The target was a bacterial DUF1330 domain-containing protein. Its binding site combined a helical face with neighbouring strands and a loop, offering both polar and hydrophobic side chains.

Target sequence: MLFLYIENVNNLNMKKGYWNGQVFEIKNEEKWNNYLSKYTEIAKKHLENNTGNFVPIFAGQPMGKIQGANLMFAALVEFNSLQEALDCFKGEEYQSAFAELGENPEEAVIRNLSIFEGG

Starting binder, a nanobody: QVQLVESGGGLVQTGGSLRLSCAASGRTDSIKSVGWFRQAPGKEREFVSSINLIALYRFYANSVKGRFTISRDNAKNTVYLQMNSLKAEDTAVYYCAAQRRFTLFPLEPEELDYWGQGTQVTVSS

Computed backbone of the complex, before any changes:
Amino acid sequence: MLFLYIENVNNLNMKKGYWNGQVFEIKNEEKWNNYLSKYTEIAKKHLENNTGNFVPIFAGQPMGKIQGANLMFAALVEFNSLQEALDCFKGEEYQSAFAELGENPEEAVIRNLSIFEGG
Amino acid sequence: QVQLVESGGGLVQTGGSLRLSCAASGRTDSIKSVGWFRQAPGKEREFVSSINLIALYRFYANSVKGRFTISRDNAKNTVYLQMNSLKAEDTAVYYCAAQRRFTLFPLEPEELDYWGQGTQVTVSS
């Protein structure tokens, strides 16, 4: 009984959160580089502290176009939970990085940035 | 099979400028990042600057930020390092290196796939 209860609680607590970024066009390299500089410092901090958040699952360019818009590259980043992924996005550190893209981020980069809960 | 050839090194006075080139040949479509490292006599090889060719992301060591600029020639397989306001401590052999793996993190020397032979930069008073 207790073992099954612990297992069920652990399974519920182990659902991960994800950031998925898909970059199609970089229109302002200076703003993009300023954003990435702050973004990578956040990622580096999580890695060095082994937080389990901001974990790179993959990053890369497509091996060719199968269908859809031309993708420059994509990345998938994992968090301990959906709430951790949402908290990171809303957090002061990430919002400071995001602000580097300017008042109209689409003038700096054309991308999708989405947050998911894993299954 | 990628070969990297550096050029543009030489002797320059403090405050002067040099432009290094890293020409790549071979299977260059496999290269995702190019970086510059340097090694002064008796010291460890250290990171100077890098560019992720896919994400167009540039990084600089704190010691060179504002003085050095990394760039690429869109029409060529060549990456440049423009070095301005040179100081005596910039004296070193400069190496170009390349990585086939895509990453947005700083380049680690042990993960680089290809290295050039190096070019000497000497900054004198």

Residues are numbered sequentially along each chain, not by an antibody scheme. All structures and binding effects described here were predicted computationally rather than measured.

In the starting model, the binder's CDR2 loop, from Ile54 to Arg58, reached across the target's helix and strands. Phe102 and Phe105 of CDR3 added hydrophobic contacts, and Lys32 of CDR1 met target Gln61. This design was the first lead, and a script made each variant from the current lead.

## Variant 1: F102W

F102W lowered predicted affinity. Binder Phe102 had rested against target Ala59, Gly60 and Phe73, whereas tryptophan kept only Ala59. Elsewhere, binder Leu104 gained target Tyr39, but binder Lys32 and Leu56 lost contacts. The larger ring probably fitted this strand surface poorly.

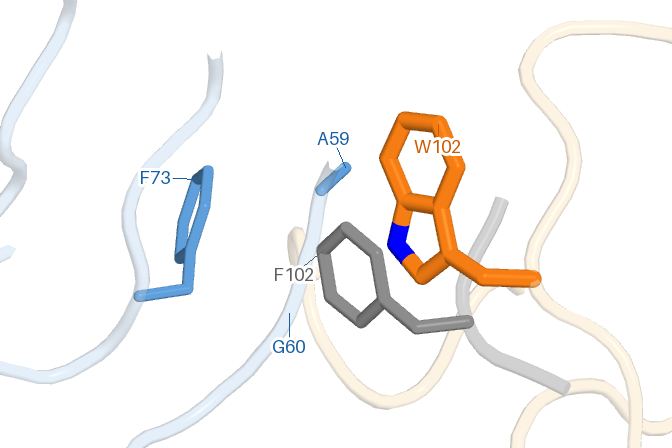
F102W, with the old side chain in gray, the new one in orange, and target Ala59, Gly60 and Phe73 in blue. Dashes in these pictures mark polar contacts in a single prediction; the description keeps to bonds found in a majority of the models.

## Variant 2: K32A and A55N

With K32A and A55N, predicted affinity was much lower. Binder Ala32 lost lysine's hydrogen bond to target Gln61, while Asn55 kept alanine's contacts and added target Leu36. Nearby, binder Leu56 and Tyr57 lost hydrogen bonds to target Asn33 and Thr40, although other contacts formed. Asparagine may have shifted CDR2, but neither mutation was tested alone.

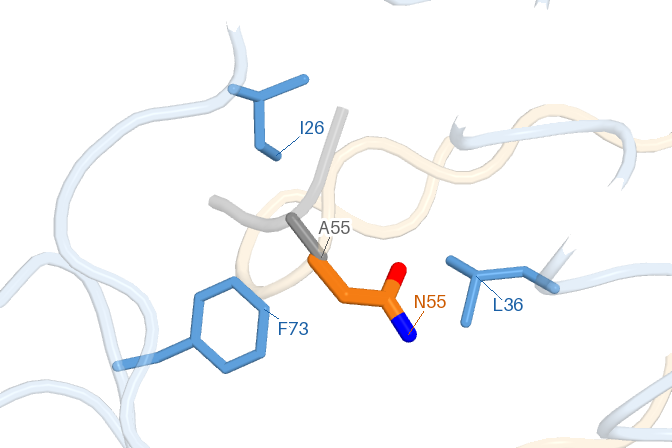
A55N beside target Ile26, Leu36 and Phe73.

## Variant 3: I54M

Predicted affinity was lower with I54M. Binder Ile54 had touched target Gln61 and Phe73. Methionine kept only Gln61, and binder Lys32 lost its hydrogen bond to that residue. A flexible, unbranched chain may have sat less snugly against the target's aromatic ring.

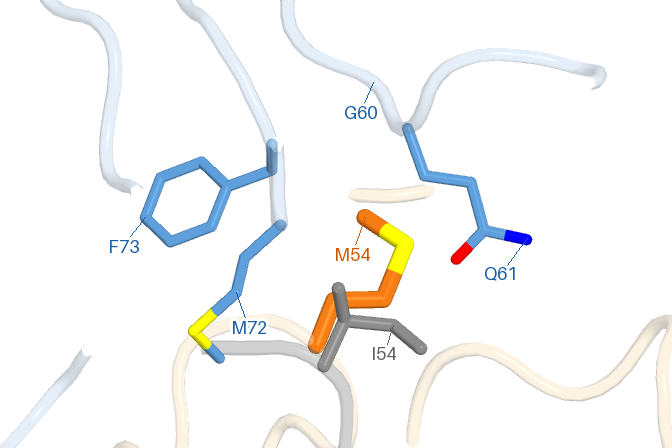
I54M with target Gly60, Gln61, Met72 and Phe73.

## Variant 4: Y57P and L112M

Y57P and L112M gave much lower predicted affinity, and the binder could not be placed reliably. Its Tyr57 had lain along target Asn33, Leu36, Ser37 and Thr40, while its Leu112 had made no consistent contact. Proline, which removes the ring and constrains the backbone, was the likelier cause, though it was not tested separately.

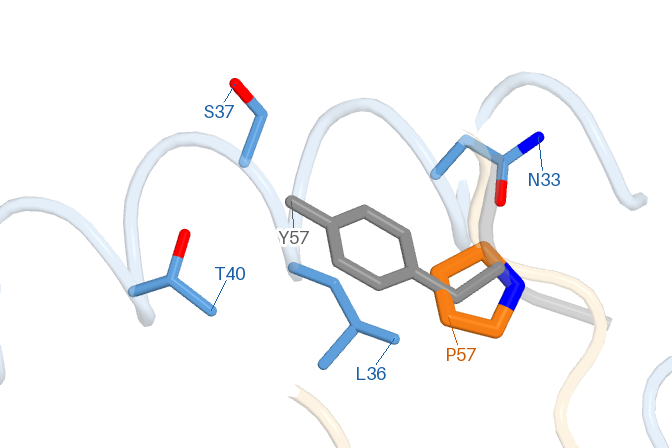
Y57P beside target Asn33, Leu36, Ser37 and Thr40.

## Variant 5: I54W and L56K

Combining I54W with L56K made predicted affinity much lower. In the current lead, binder Ile54 met target Gln61 and Phe73, and binder Leu56 met target Ile26 and Glu29. Tryptophan may have been too bulky, but no dependable arrangement emerged to show what either new side chain did.

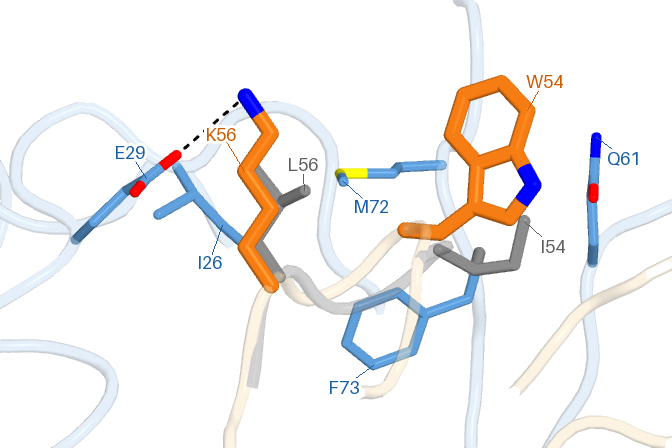
I54W and L56K with target Ile26, Glu29, Gln61, Met72 and Phe73.

## Variant 6: L56R

L56R left predicted affinity essentially unchanged. Binder Arg56 preserved leucine's contacts, adding a salt bridge to target Glu29 and a hydrogen bond to the backbone of target Ile26. The cost of taking charged groups out of water may have offset these gains. The starting design remained the current lead.

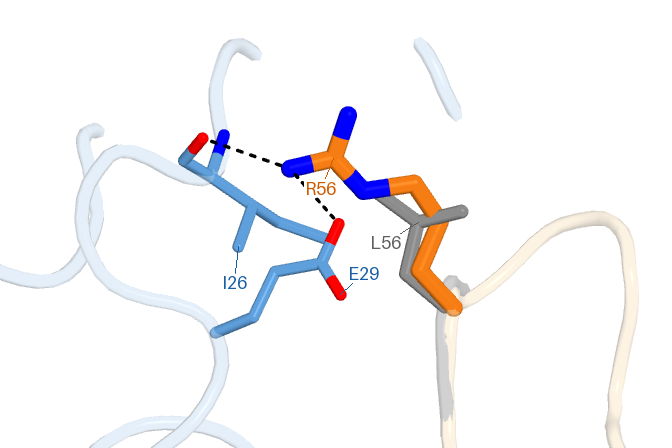
L56R beside target Ile26 and Glu29.

## Variant 7: L104I and F105R

Predicted affinity was much lower with L104I and F105R, and the binder's position became uncertain. Its Leu104 had only grazed target Thr40, whereas its Phe105 had leaned on target Ala43 and Pro56. Putting a charge on that nonpolar patch was a plausible cause, though the two mutations could not be separated.

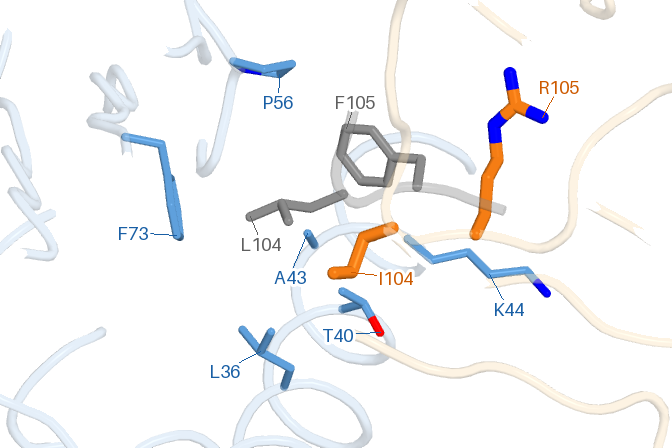
L104I and F105R laid onto the earlier design's pose, near target Leu36, Thr40, Ala43, Lys44, Pro56 and Phe73.

## Variant 8: Y57F and P106E

Y57F and P106E gave higher predicted affinity. Binder Phe57 lost tyrosine's hydrogen bond to target Thr40 but kept its packing along the helix, suggesting that the hydroxyl was dispensable. Binder Glu106 brushed the oppositely charged target Lys44, where proline had made no consistent contact, and binder Phe105 gained target Thr40. Either mutation could have been responsible, and both entered the current lead.

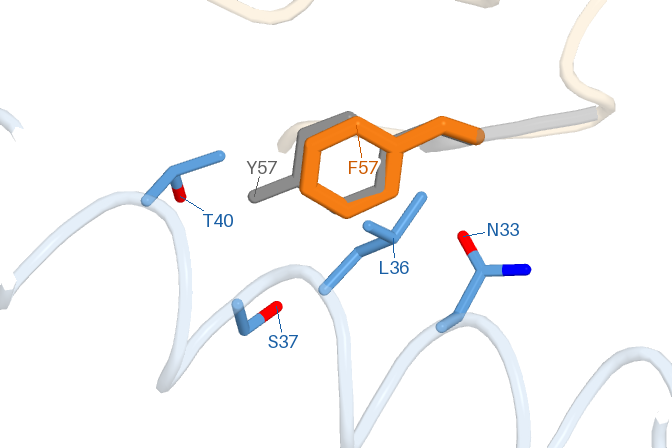
Y57F beside target Asn33, Leu36, Ser37 and Thr40.

## Variant 9: K32S and L56R

With K32S and L56R, predicted affinity was higher. Binder Ser32 gave up lysine's contacts with target Gln61, while Arg56 again added a salt bridge to target Glu29. L56R alone had been neutral in the starting design, so the gain may have depended on serine or on the newer background; the contacts did not settle this. Both mutations were carried forward.

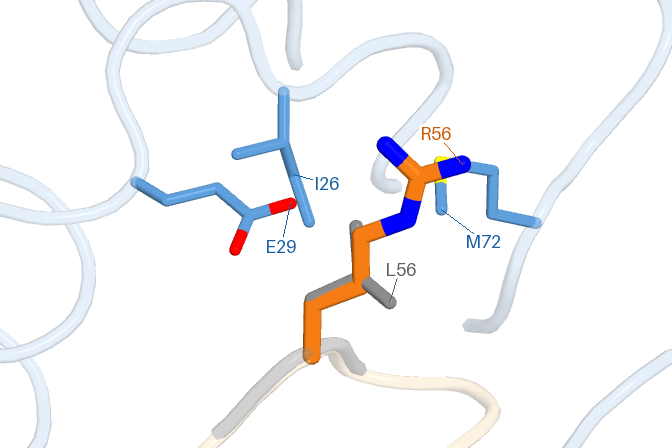
L56R with target Ile26, Glu29 and Met72.

## Variant 10: I54V and F102R

Pairing I54V with F102R lowered predicted affinity sharply. Binder Val54 retained isoleucine's contacts with target Gln61 and Phe73. Binder Arg102, however, lost target Gly60 and Phe73 and scarcely reached Ala59, and binder Phe57 lost target Thr40. This pointed to a poor match between arginine and the nonpolar strand surface, without excluding an effect of valine.

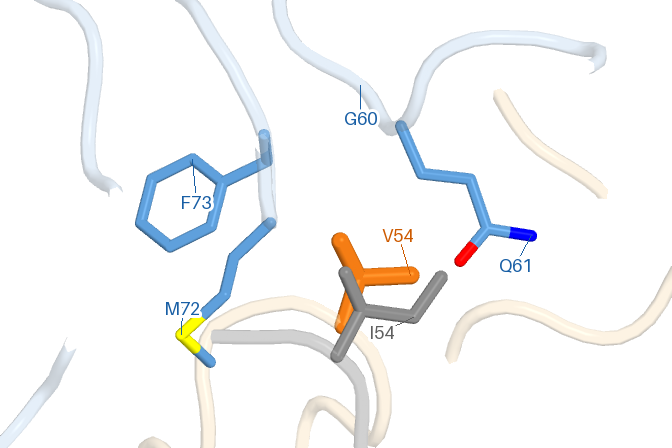
I54V with target Gly60, Gln61, Met72 and Phe73.

## Variant 11: F102D and L104Y

F102D and L104Y produced much lower predicted affinity, with no trustworthy model of the complex. Aspartate replaced the binder ring that had covered target Ala59, Gly60 and Phe73, and a short, charged side chain probably suited that surface badly. Tyrosine's extra bulk near target Thr40 may also have contributed.

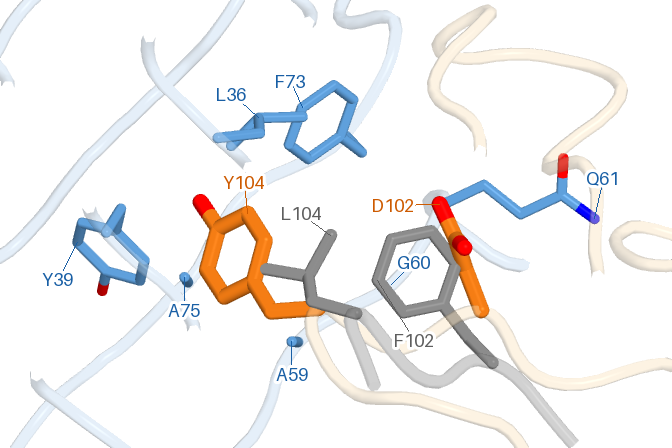
F102D and L104Y among target Leu36, Tyr39, Ala59, Gly60, Gln61, Phe73 and Ala75.

## Variant 12: F59R

Predicted affinity was higher with F59R. Binder Phe59 had made no lasting contact, but arginine hydrogen-bonded to target Thr40. Binder Phe57 lost its own contact with that threonine, while binder Leu104 settled against target Leu36. The long polar side chain apparently put an idle position to use, and this variant became the current lead.

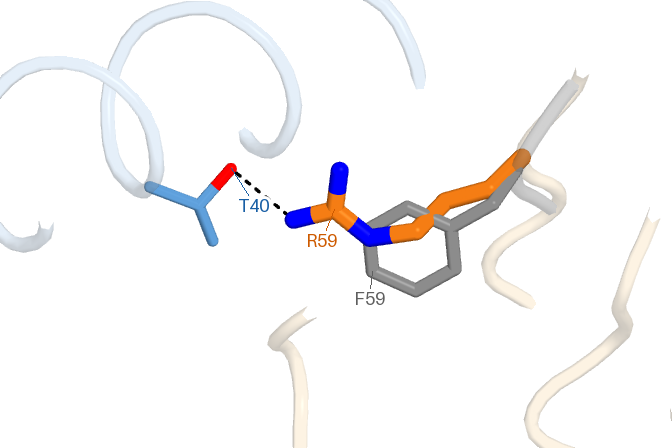
F59R beside target Thr40.

## Variant 13: R58D and F102L

Together, R58D and F102L made predicted affinity much lower. Binder Asp58 still hydrogen-bonded to target Asn33 but lost arginine's salt bridge to target Glu29. Binder Leu102 kept phenylalanine's partners, while contacts shifted elsewhere in both loops. The charge reversal seemed the likelier cause, although leucine's effect was not isolated.

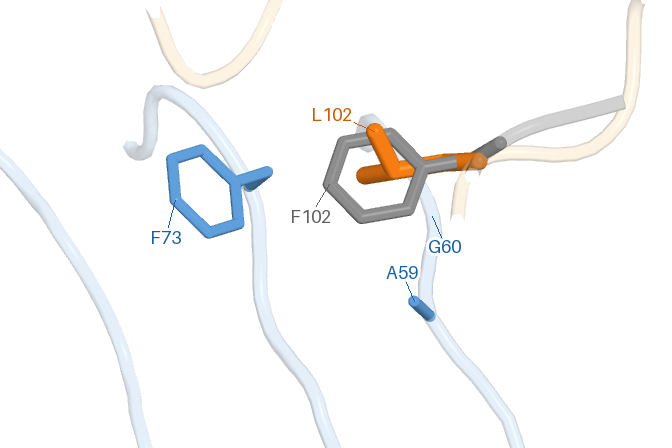
F102L with target Ala59, Gly60 and Phe73.

## Variant 14: A55G and F105I

A55G and F105I led to much lower predicted affinity, leaving the binding geometry unresolved. Binder Ala55 had touched target Phe73 and made a backbone hydrogen bond to target Trp32. Binder Phe105 had by now spread across target Thr40, Ala43, Lys44 and Leu47. Both smaller replacements may have sacrificed packing, and glycine may have loosened CDR2.

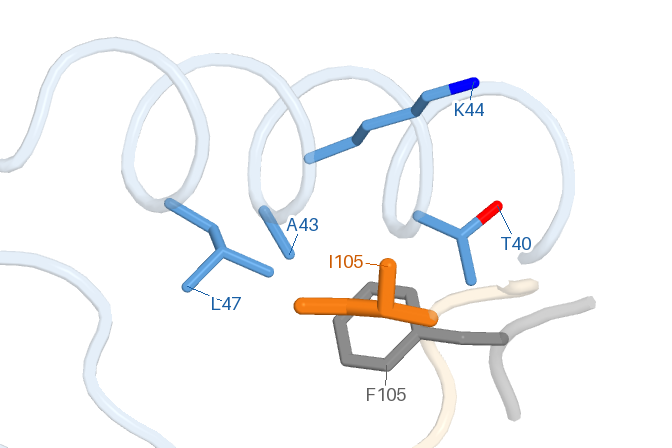
F105I beside target Thr40, Ala43, Lys44 and Leu47.

## Variant 15: R56E and R59S

With R56E and R59S, predicted affinity was lower. Binder Glu56 kept target Ile26 and gained Met72, but put a negative charge beside target Glu29 in place of a salt bridge. Binder Ser59 lost arginine's hydrogen bond to target Thr40. Charge repulsion and shorter reach could both have mattered.

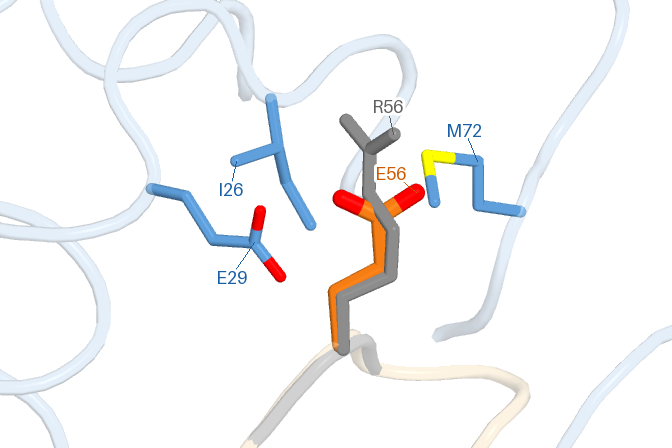
R56E with target Ile26, Glu29 and Met72.

## What the predictions favored

Variant 12 was the best design overall. It carried K32S, L56R, Y57F, F59R and P106E, and its predicted affinity was much higher than the starting design's, with a confidently modelled interface.

Final sequence: QVQLVESGGGLVQTGGSLRLSCAASGRTDSISSVGWFRQAPGKEREFVSSINLIARFRRYANSVKGRFTISRDNAKNTVYLQMNSLKAEDTAVYYCAAQRRFTLFELEPEELDYWGQGTQVTVSS

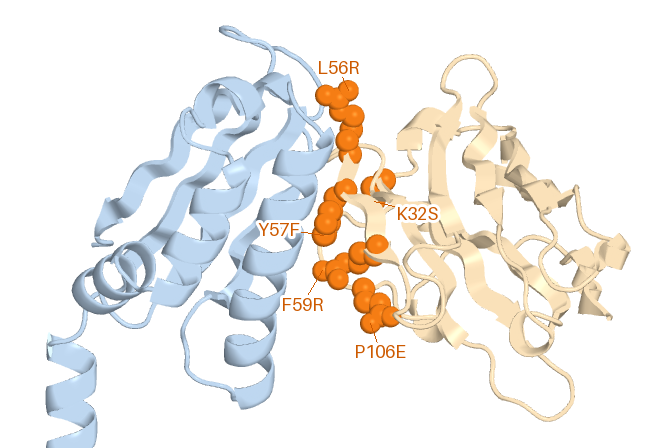
The final complex, with the target in pale blue, the binder in pale orange and side chains that differ from the start as orange spheres.

The predictions favored closely fitted hydrophobic side chains around target Phe73: branched Ile54, small Ala55 and aromatic Phe102 on the binder. Along the target's helix, binder Phe57 and Phe105 supplied broad rings, supported by Leu104. Around this packing, the best design placed binder Arg56 and Arg58 against acidic target Glu29 and used a long hydrogen-bond donor, Arg59, to reach target Thr40. Binder Ser32 and Glu106 made little or no contact, and their individual value remained unknown.

The clearest changes to avoid were tryptophan at binder position 102 and methionine at 54, each tested alone. Less directly, the paired mutations argued against charges at 102 or 105, acidic side chains facing target Glu29, proline at 57 and replacing Ala55. Overall, the models favored keeping the hydrophobic fit intact and adding complementary polar contacts around it.